A nanobody against the helical face of an Xre/MbcA/ParS-like antitoxin domain

An arginine stands out from one helix of this target, carrying a positive charge beside a patch of isoleucine, methionine and leucine side chains. It belongs to an antitoxin Xre/MbcA/ParS-like toxin-binding domain-containing protein from Gammaproteobacteria, and the binder is a nanobody. All structures and binding effects described here are computed rather than measured.

Target sequence: MQTNTLTEDPNRFQEHHSGASVDDDRRCFDIAVRMLDFWGFNDQEKAKVLGDISVSTFRRYKRGEMKRRLTADCRTRISLILGIYKALRIIFVQDMHHAKWVNNPNKRLNELSPKAVMVMGSMINLYDIRRYLDAVRN

Starting nanobody: EVKLVESGGGLVQPGGSLRLSCAASGSISEFLAAGWYRQTPGKQRDLVADIFGETRISYGDSVKGRFTISRDNTKNTVYLQMNSLKPEDTAVYYCYGYDYSGTWYWGQGTQVTVSS

Structure prediction before any mutation:
């Protein structure tokens, strides 16, 4: 019989993408925050991209004050952000061109910048940017 | 499949220096981030220093100005030069790598003990 608890079993190893523990999630969150910092996102924009969490919650997590696992939604968004960074590194040798691309209006995005799309806050927005970059690489 | 092996730890007096090395079995250019965490018993691992995206270096607040991270891509090695060591720096130091698939790689750890 399937258990009815929604809480994580403390004895069960997490086999999912971004990490198996609160400590793993904290480190992955830190990586994502540092990518978004490099691209020029402020705290409000970062909180929006990561699942529209409150700015106060975002800042607690940034300080390492994370008592529970990140939601599956947030972990998936972190994975998409990593994929975007990977794609940008393949396309642009110099990291400074990543931030320029993320912040500049883009014809294929109806004259929105990739940043403007990402801060709309839906997971589909991150998928759209990821898929666009994947198509350009091929 | 990548293995990380730390060396250079040991016992040192306060004010002394140590240089840690982390040798990777594969190319460290495959890592999004590589560097060092440290851990004291009963605590979570804390970032000491890392290199993010080839050129972006970060240090933990307690080690800024005393520790220097560097890398040698031809030797697939990351170094941590630790100067002006304090008893508070006593910990197991873990080399790490984080790749673009979201996988963390950890060395087995090297003990650094700062004691008079």
């Amino acid at each position: 019989m399937q258990t009815n608890t929604l809480t994580e079993d403390p004895n069960r190893f997490q086999e999912h993408h971004s990490g198996a523990s609160v400590d793993d999630d904290r480190r992955c969150f830190d990586i994502a925050v540092r990518m978004l910092d490099f691209w020029g996102f402020n705290d409000q924009e970062k909180a929006k991209v990561l699942g529209d969490i409150s700015v106060s919650t975002f800042r607690r997590y940034k300080r390492g004050e994370m008592k529970r696992r990140l939601t599956a939604d947030c972990r998936t968004r972190i994975s998409l952000i990593l994929g975007i960074y990977k794609a940008l590194r393949i396309i642009f040798v110099q990291d400074m061109h990543h931030a320029k691309w993320v912040n500049n209006p883009n014809k294929r995005l109806n004259e929105l910048s990739p940043k403007a799309v990402m801060v709309m806050g839906s997971m589909i927005n991150l998928y759209d940017i990821r898929r666009y970059l994947d198509a350009v690489r091929n | 499949e990548v293995k990380l092996v730390e060396s250079g730890g040991g016992l040192v007096q306060p004010g002394g220096s140590l240089r840690l090395s982390c040798a990777a079995s594969g190319s460290i250019s495959e890592f999004l981030a590589a560097g060092w965490y440290r851990q004291t018993p009963g605590k979570q691992r804390d970032l000491v220093a890392d290199i993010f995206g080839e050129t972006r270096i970060s240090y933990g607040d307690s080690v800024k100005g005393r520790f220097t991270i560097s890398r040698d891509n031809t030797k697939n090695t990351v170094y941590l030069q630790m100067n002006s060591l304090k008893p508070e720096d006593t910990a197991v130091y873990y080399c790490y790598g984080y790749d673009y698939s979201g996988t963390w790689y950890w060395g087995q750890g090297t003990q650094v003990t700062v004691s008079s």

Numbering is sequential along each chain, without an antibody scheme. The target's arginine is Arg34, which forms a salt bridge with the binder's Asp50 in CDR2. The binder's Phe52 lies against target Ile31, Arg34 and Met35, while CDR3 extends from target Arg27 to Arg89. Each candidate is made from the best design so far and compared with it.

Variant R56I is predicted to lower affinity. In CDR2, isoleucine keeps the arginine's contact with target Phe38 and adds one with Asp95. However, the binder shifts, bringing its Arg45 near the like charge of target Arg27 and loosening its Tyr100 from target Tyr85 and Arg89. The cost may lie in this rearrangement, and Arg56 stays.

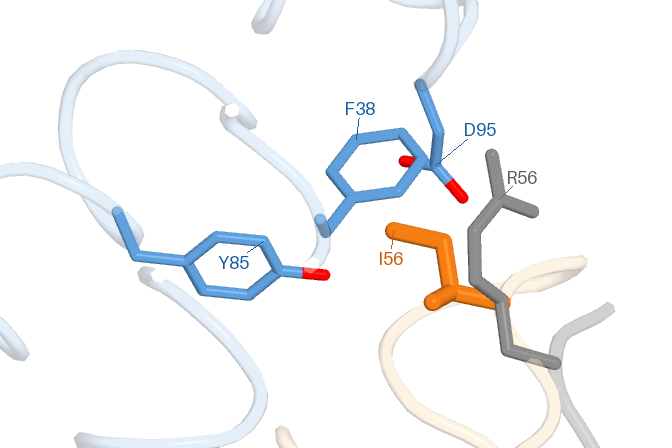
R56I with target Phe38, Tyr85 and Asp95; in the close-ups the old side chain is gray, the new one orange and the target's residues blue. Throughout, dashed lines are the polar contacts of just the one model drawn; a bond that most other predictions lack is treated as absent in the text.

Where S58K is made, predicted affinity climbs. The CDR2 serine only grazes target Arg34, whereas lysine lies along it and reaches Asp30 to form a salt bridge. That pairing and the added packing apparently outweigh the repulsion from Arg34. Lys58 is carried forward.

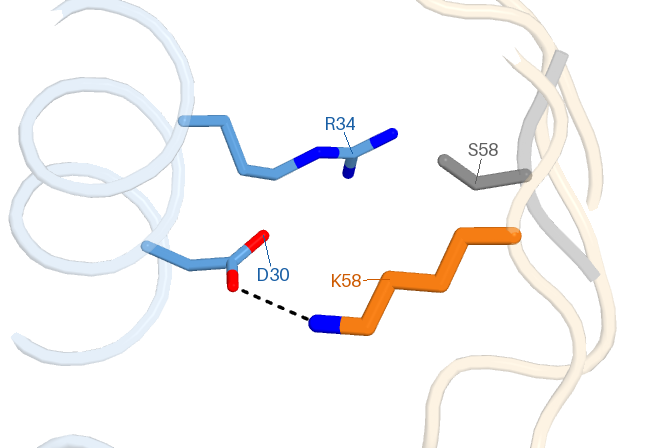
S58K with target Asp30 and Arg34.

In the candidate with F52I and T103R, modelled recognition of the target improves. The smaller Ile52 keeps target Ile31 and Arg34 but gives up Met35. In CDR3, Thr103 brushes target His16, while arginine finds no lasting partner. The binder resettles, its Leu32 gaining target Leu82 and its Gln44 losing a hydrogen bond to target Arg26. Neither substitution can be credited alone, and both are kept.

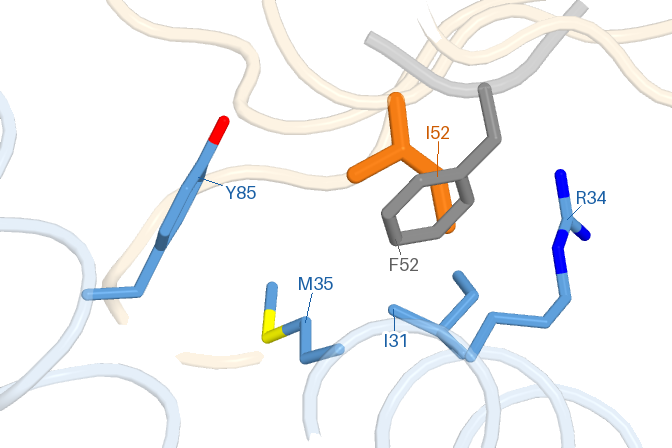
F52I with target Ile31, Arg34, Met35 and Tyr85.

Against the target, the candidate with D50R and Y105E is predicted to perform far worse than the best design so far. It has no reliable bound structure. Arginine at 50 would replace the salt bridge to target Arg34 with a meeting of like charges, a plausible cause. Tyr105 in CDR3 has no stable target contact, but its replacement could also matter. Both are dropped.

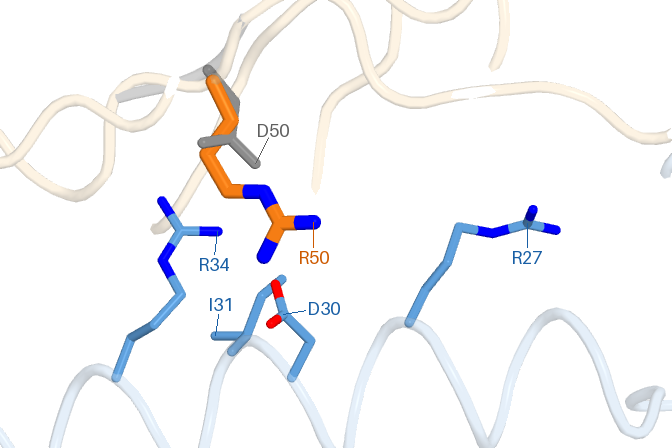
D50R laid onto the earlier design's pose, with target Arg27, Asp30, Ile31 and Arg34.

The pair K58W and Y96W is computed to be strongly destabilizing for binding. Again no dependable binding geometry emerges. Tryptophan at 58 cannot form the salt bridge to target Asp30, and at 96 it enlarges a CDR3 residue that just reaches target Ile31. Lost charge pairing or excess bulk could be responsible, and neither substitution is kept.

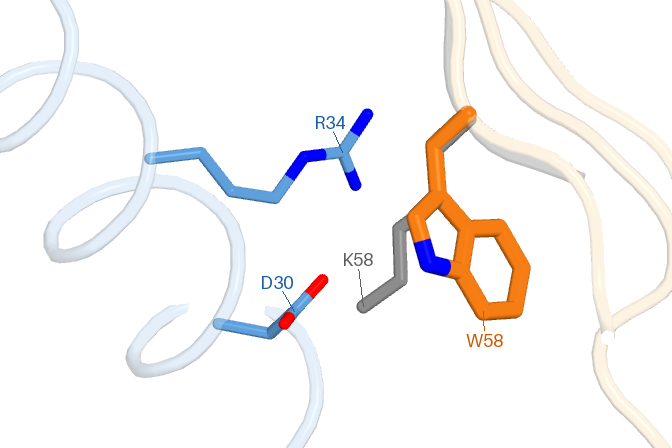
K58W laid onto the earlier design's pose, with target Asp30 and Arg34.

The variant with I52Q and Y100G is predicted to lower affinity. Glutamine trades packing against target Ile31 and Arg34 for a hydrogen bond to the Ile31 backbone and contact with Met35. Glycine removes the CDR3 ring that rests on target Tyr85 and Lys86 and hydrogen-bonds to Arg89. The binder moves and its CDR1 backbone engages Arg89, evidently without making up the combined loss. The pair is discarded.

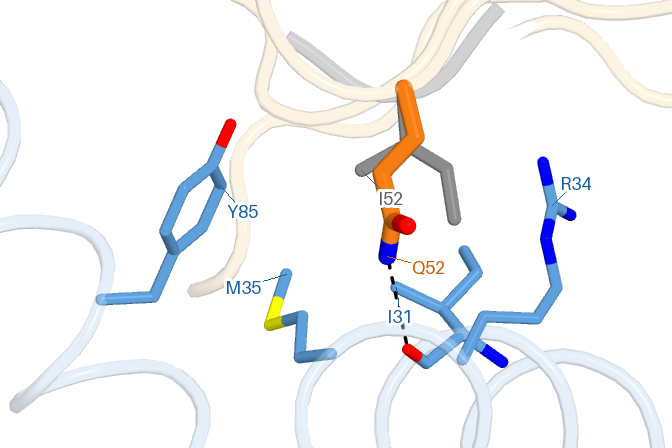
I52Q with target Ile31, Arg34, Met35 and Tyr85.

Where Y100L is made, predicted affinity slips. Leucine still meets target Tyr85 and Lys86 but cannot hydrogen-bond to Arg89. As the binder shifts, its Ser29 backbone takes up Arg89 and its Trp104 leaves target Asp24. Hydrophobic contact alone seems insufficient at position 100, so tyrosine remains.

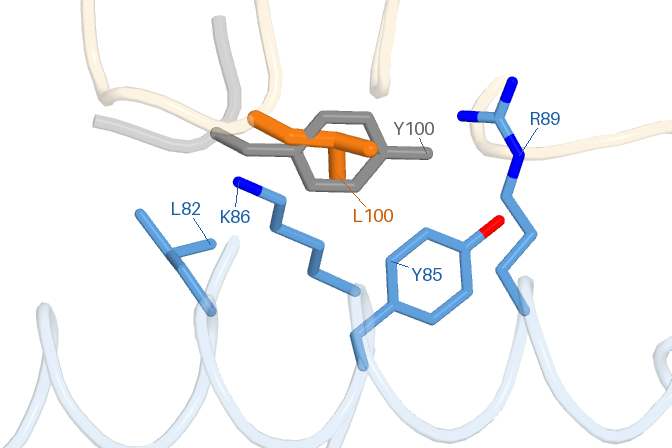
Y100L with target Leu82, Tyr85, Lys86 and Arg89.

In the G102M variant, modelled recognition improves over the best design so far. The CDR3 glycine makes only glancing contact with target Leu82. With some adjustment of the binder's position, methionine settles among target Cys28, Arg75, Ile78 and Ser79. Its flexible, nonpolar chain probably fills space between helices that glycine leaves empty. Met102 is carried forward.

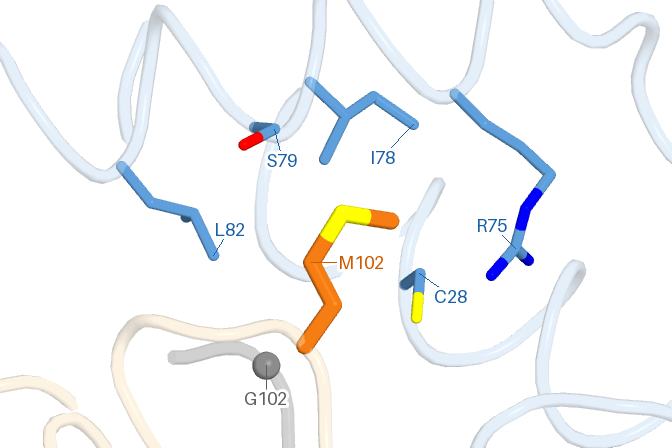
G102M with target Cys28, Arg75, Ile78, Ser79 and Leu82.

Against the target, the W104S variant is expected to perform worse. The CDR3 tryptophan covers target Asp24, Arg27, Cys28 and Ile31, while serine merely skims His17, Ser18 and Asp24. Elsewhere, the binder's Thr55 loses a hydrogen bond to target Asp95. Removing the broad ring likely leaves too much of the helix uncovered, and Trp104 stays.

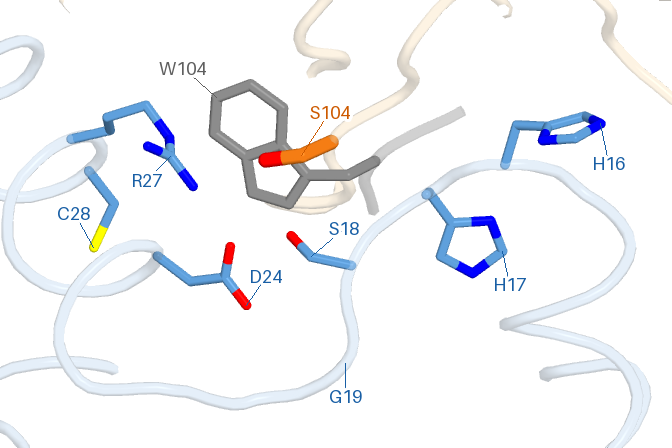
W104S with target His16, His17, Ser18, Gly19, Asp24, Arg27 and Cys28.

The substitution L32V is computed to be neutral for binding. In CDR1, leucine touches target Met35, Leu82 and Tyr85. The shorter valine loses Met35 as the binder shifts, which suggests that this contact is dispensable. With no gain, leucine is retained.

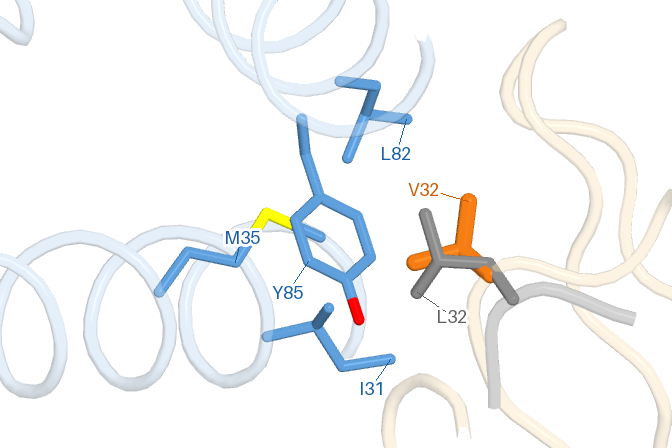
L32V with target Ile31, Met35, Leu82 and Tyr85.

Variant W104F is predicted to preserve affinity. Phenylalanine covers the same target residues as tryptophan: Asp24, Arg27, Cys28 and Ile31. Taken with the serine result, this suggests that a broad hydrophobic face matters more than the indole itself. The best design so far is unchanged.

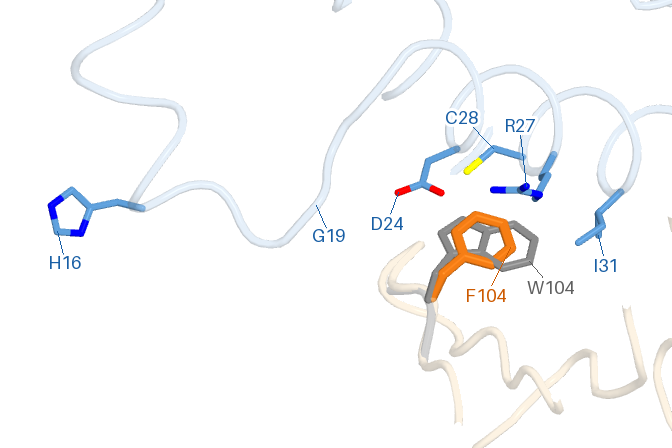
W104F with target His16, Gly19, Asp24, Arg27, Cys28 and Ile31.

Where L32G and G53R are made together, predicted affinity falls steeply. Gly32 keeps only a trace of contact with target Met35. In CDR2, Gly53 scarcely meets target Tyr85 and Arg89, whereas arginine presses against both, forms a salt bridge with Asp95 and hydrogen-bonds to His98. It also brings like charge to Arg89, and in the shifted complex the binder's Tyr100 loses target Tyr85 and its hydrogen bond to Arg89. New polar contacts apparently cannot repay these disruptions, although the two substitutions cannot be judged separately. Both are dropped.

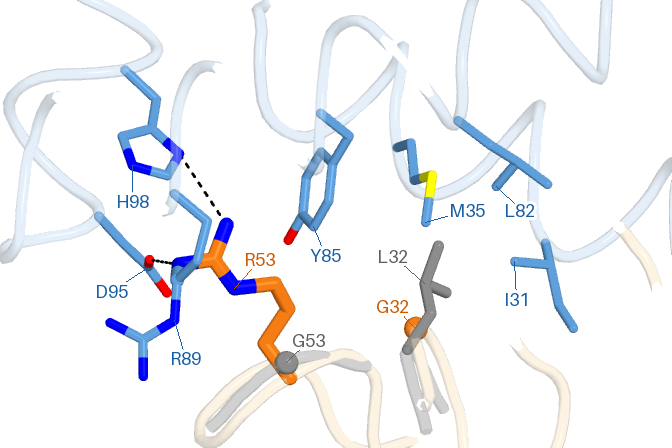
G53R and L32G with target Ile31, Met35, Leu82, Tyr85, Arg89, Asp95 and His98.

In the R56V variant, modelled recognition about equals that of the best design so far. Valine keeps the contact with target Phe38, and the binder's Glu54 backbone gains a hydrogen bond to target Asp95. Positive charge thus seems unnecessary here. The local contacts do not explain why isoleucine fared worse, but it was tried in a different background. Arg56 stays.

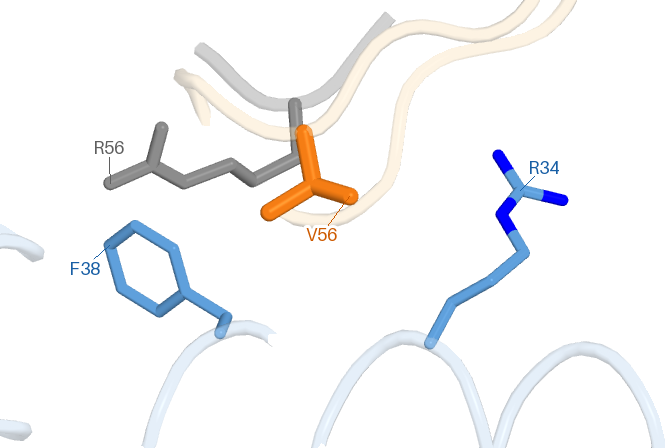
R56V with target Arg34 and Phe38.

Against the target, the L32A variant is expected to perform on par with the best design so far. Alanine gives up target Tyr85 and only brushes Met35 and Leu82. The binder shifts, its Tyr100 leaving target Tyr85 while its Ile52 picks up target Met35, perhaps in compensation. Position 32 appears tolerant of smaller side chains, though leucine is kept.

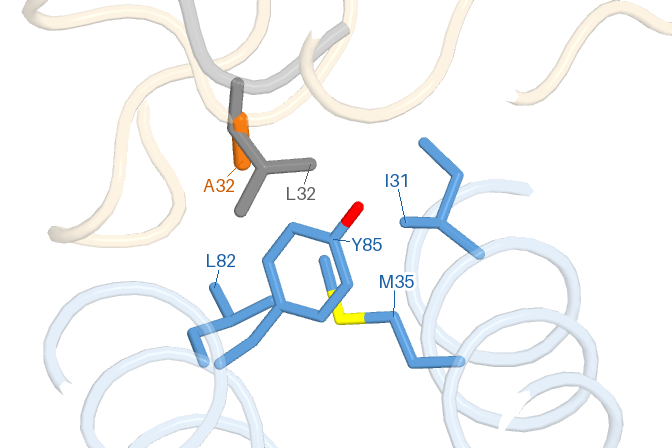
L32A with target Ile31, Met35, Leu82 and Tyr85.

The substitution D50E is computed to be destabilizing for binding. Glutamate preserves the salt bridge with target Arg34 and adds contact with Ile31, but the binder's Lys58 loses its bridge to target Asp30. One extra methylene seems enough to upset the neighboring charge pair, so Asp50 remains.

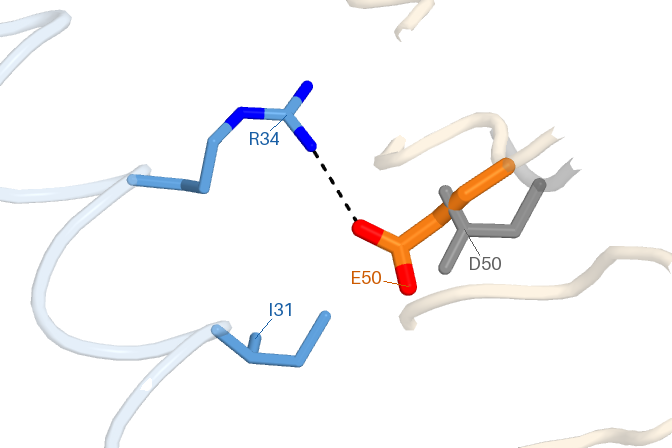
D50E with target Ile31 and Arg34.

The variant with G53D and Y98E is predicted to lower affinity. Asp53 gains a hydrogen bond to target Tyr85 and a salt bridge with Arg89, but approaches the like charge of Asp95. In CDR3, Glu98 keeps the tyrosine's contacts with target Cys28 and Ile31 and loses Leu82. The binder also shifts, breaking the bond between its Thr55 and target Asp95. Placing a carboxylate against nonpolar surface may be costly, but either substitution could contribute. Neither is kept.

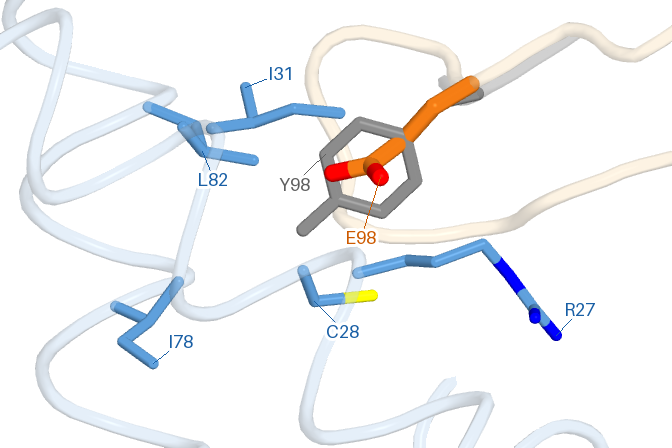
Y98E with target Arg27, Cys28, Ile31, Ile78 and Leu82.

Where I52L is made, predicted affinity is preserved. Isoleucine in this design contacts target Ile31, Arg34 and Tyr85, while leucine contacts Arg34 and Met35. The patch seems to accept either aliphatic shape, and Ile52 stays.

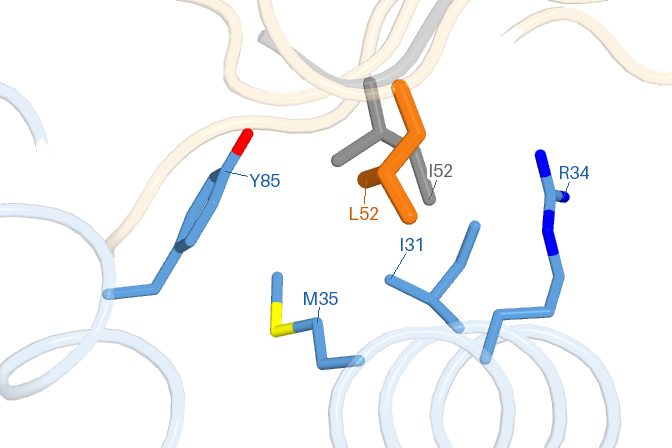
I52L with target Ile31, Arg34, Met35 and Tyr85.

The best design overall carries F52I, S58K, G102M and T103R. It is predicted to bind far better than the starting nanobody, with a confidently modelled interface.

Final nanobody: EVKLVESGGGLVQPGGSLRLSCAASGSISEFLAAGWYRQTPGKQRDLVADIIGETRIKYGDSVKGRFTISRDNTKNTVYLQMNSLKPEDTAVYYCYGYDYSMRWYWGQGTQVTVSS

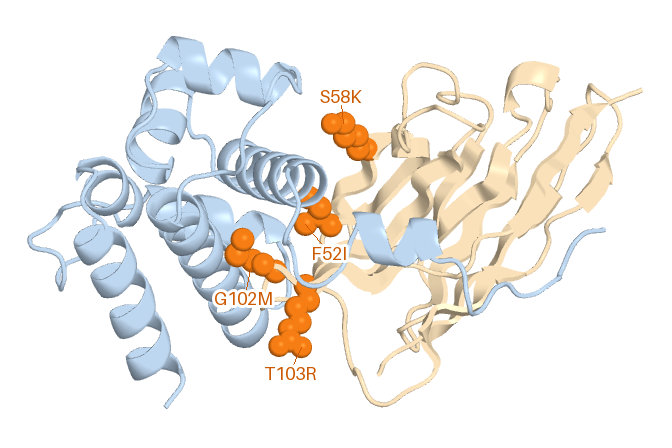
The whole final complex, with the target pale blue, the binder pale orange and the side chains that differ from the start as orange spheres.

For this target, the predictions favor hydrophobic cover of the helices, bordered by well-spaced charge pairs. In the binder's CDR2, that means aspartate at 50 for target Arg34, lysine at 58 for target Asp30, and isoleucine or leucine at 52. In CDR3, they favor methionine at 102 reaching toward target Ile78, tryptophan or phenylalanine at 104 over target Arg27 and Cys28, and tyrosine at 100 to combine packing with a hydrogen bond to target Arg89. Tyr98 of the binder, lying on target Ile31 and Leu82, is also worth keeping, though it is never changed alone. Binder positions 32 and 56 allow some latitude.

The predictions disfavor lengthening the acid at binder position 50, shrinking 104 to serine, and replacing the tyrosine at 100 with leucine. On the less certain evidence of paired substitutions, they also disfavor positive charge at 50, tryptophan at 58, and either charge at 53, which faces both Arg89 and Asp95 of the target.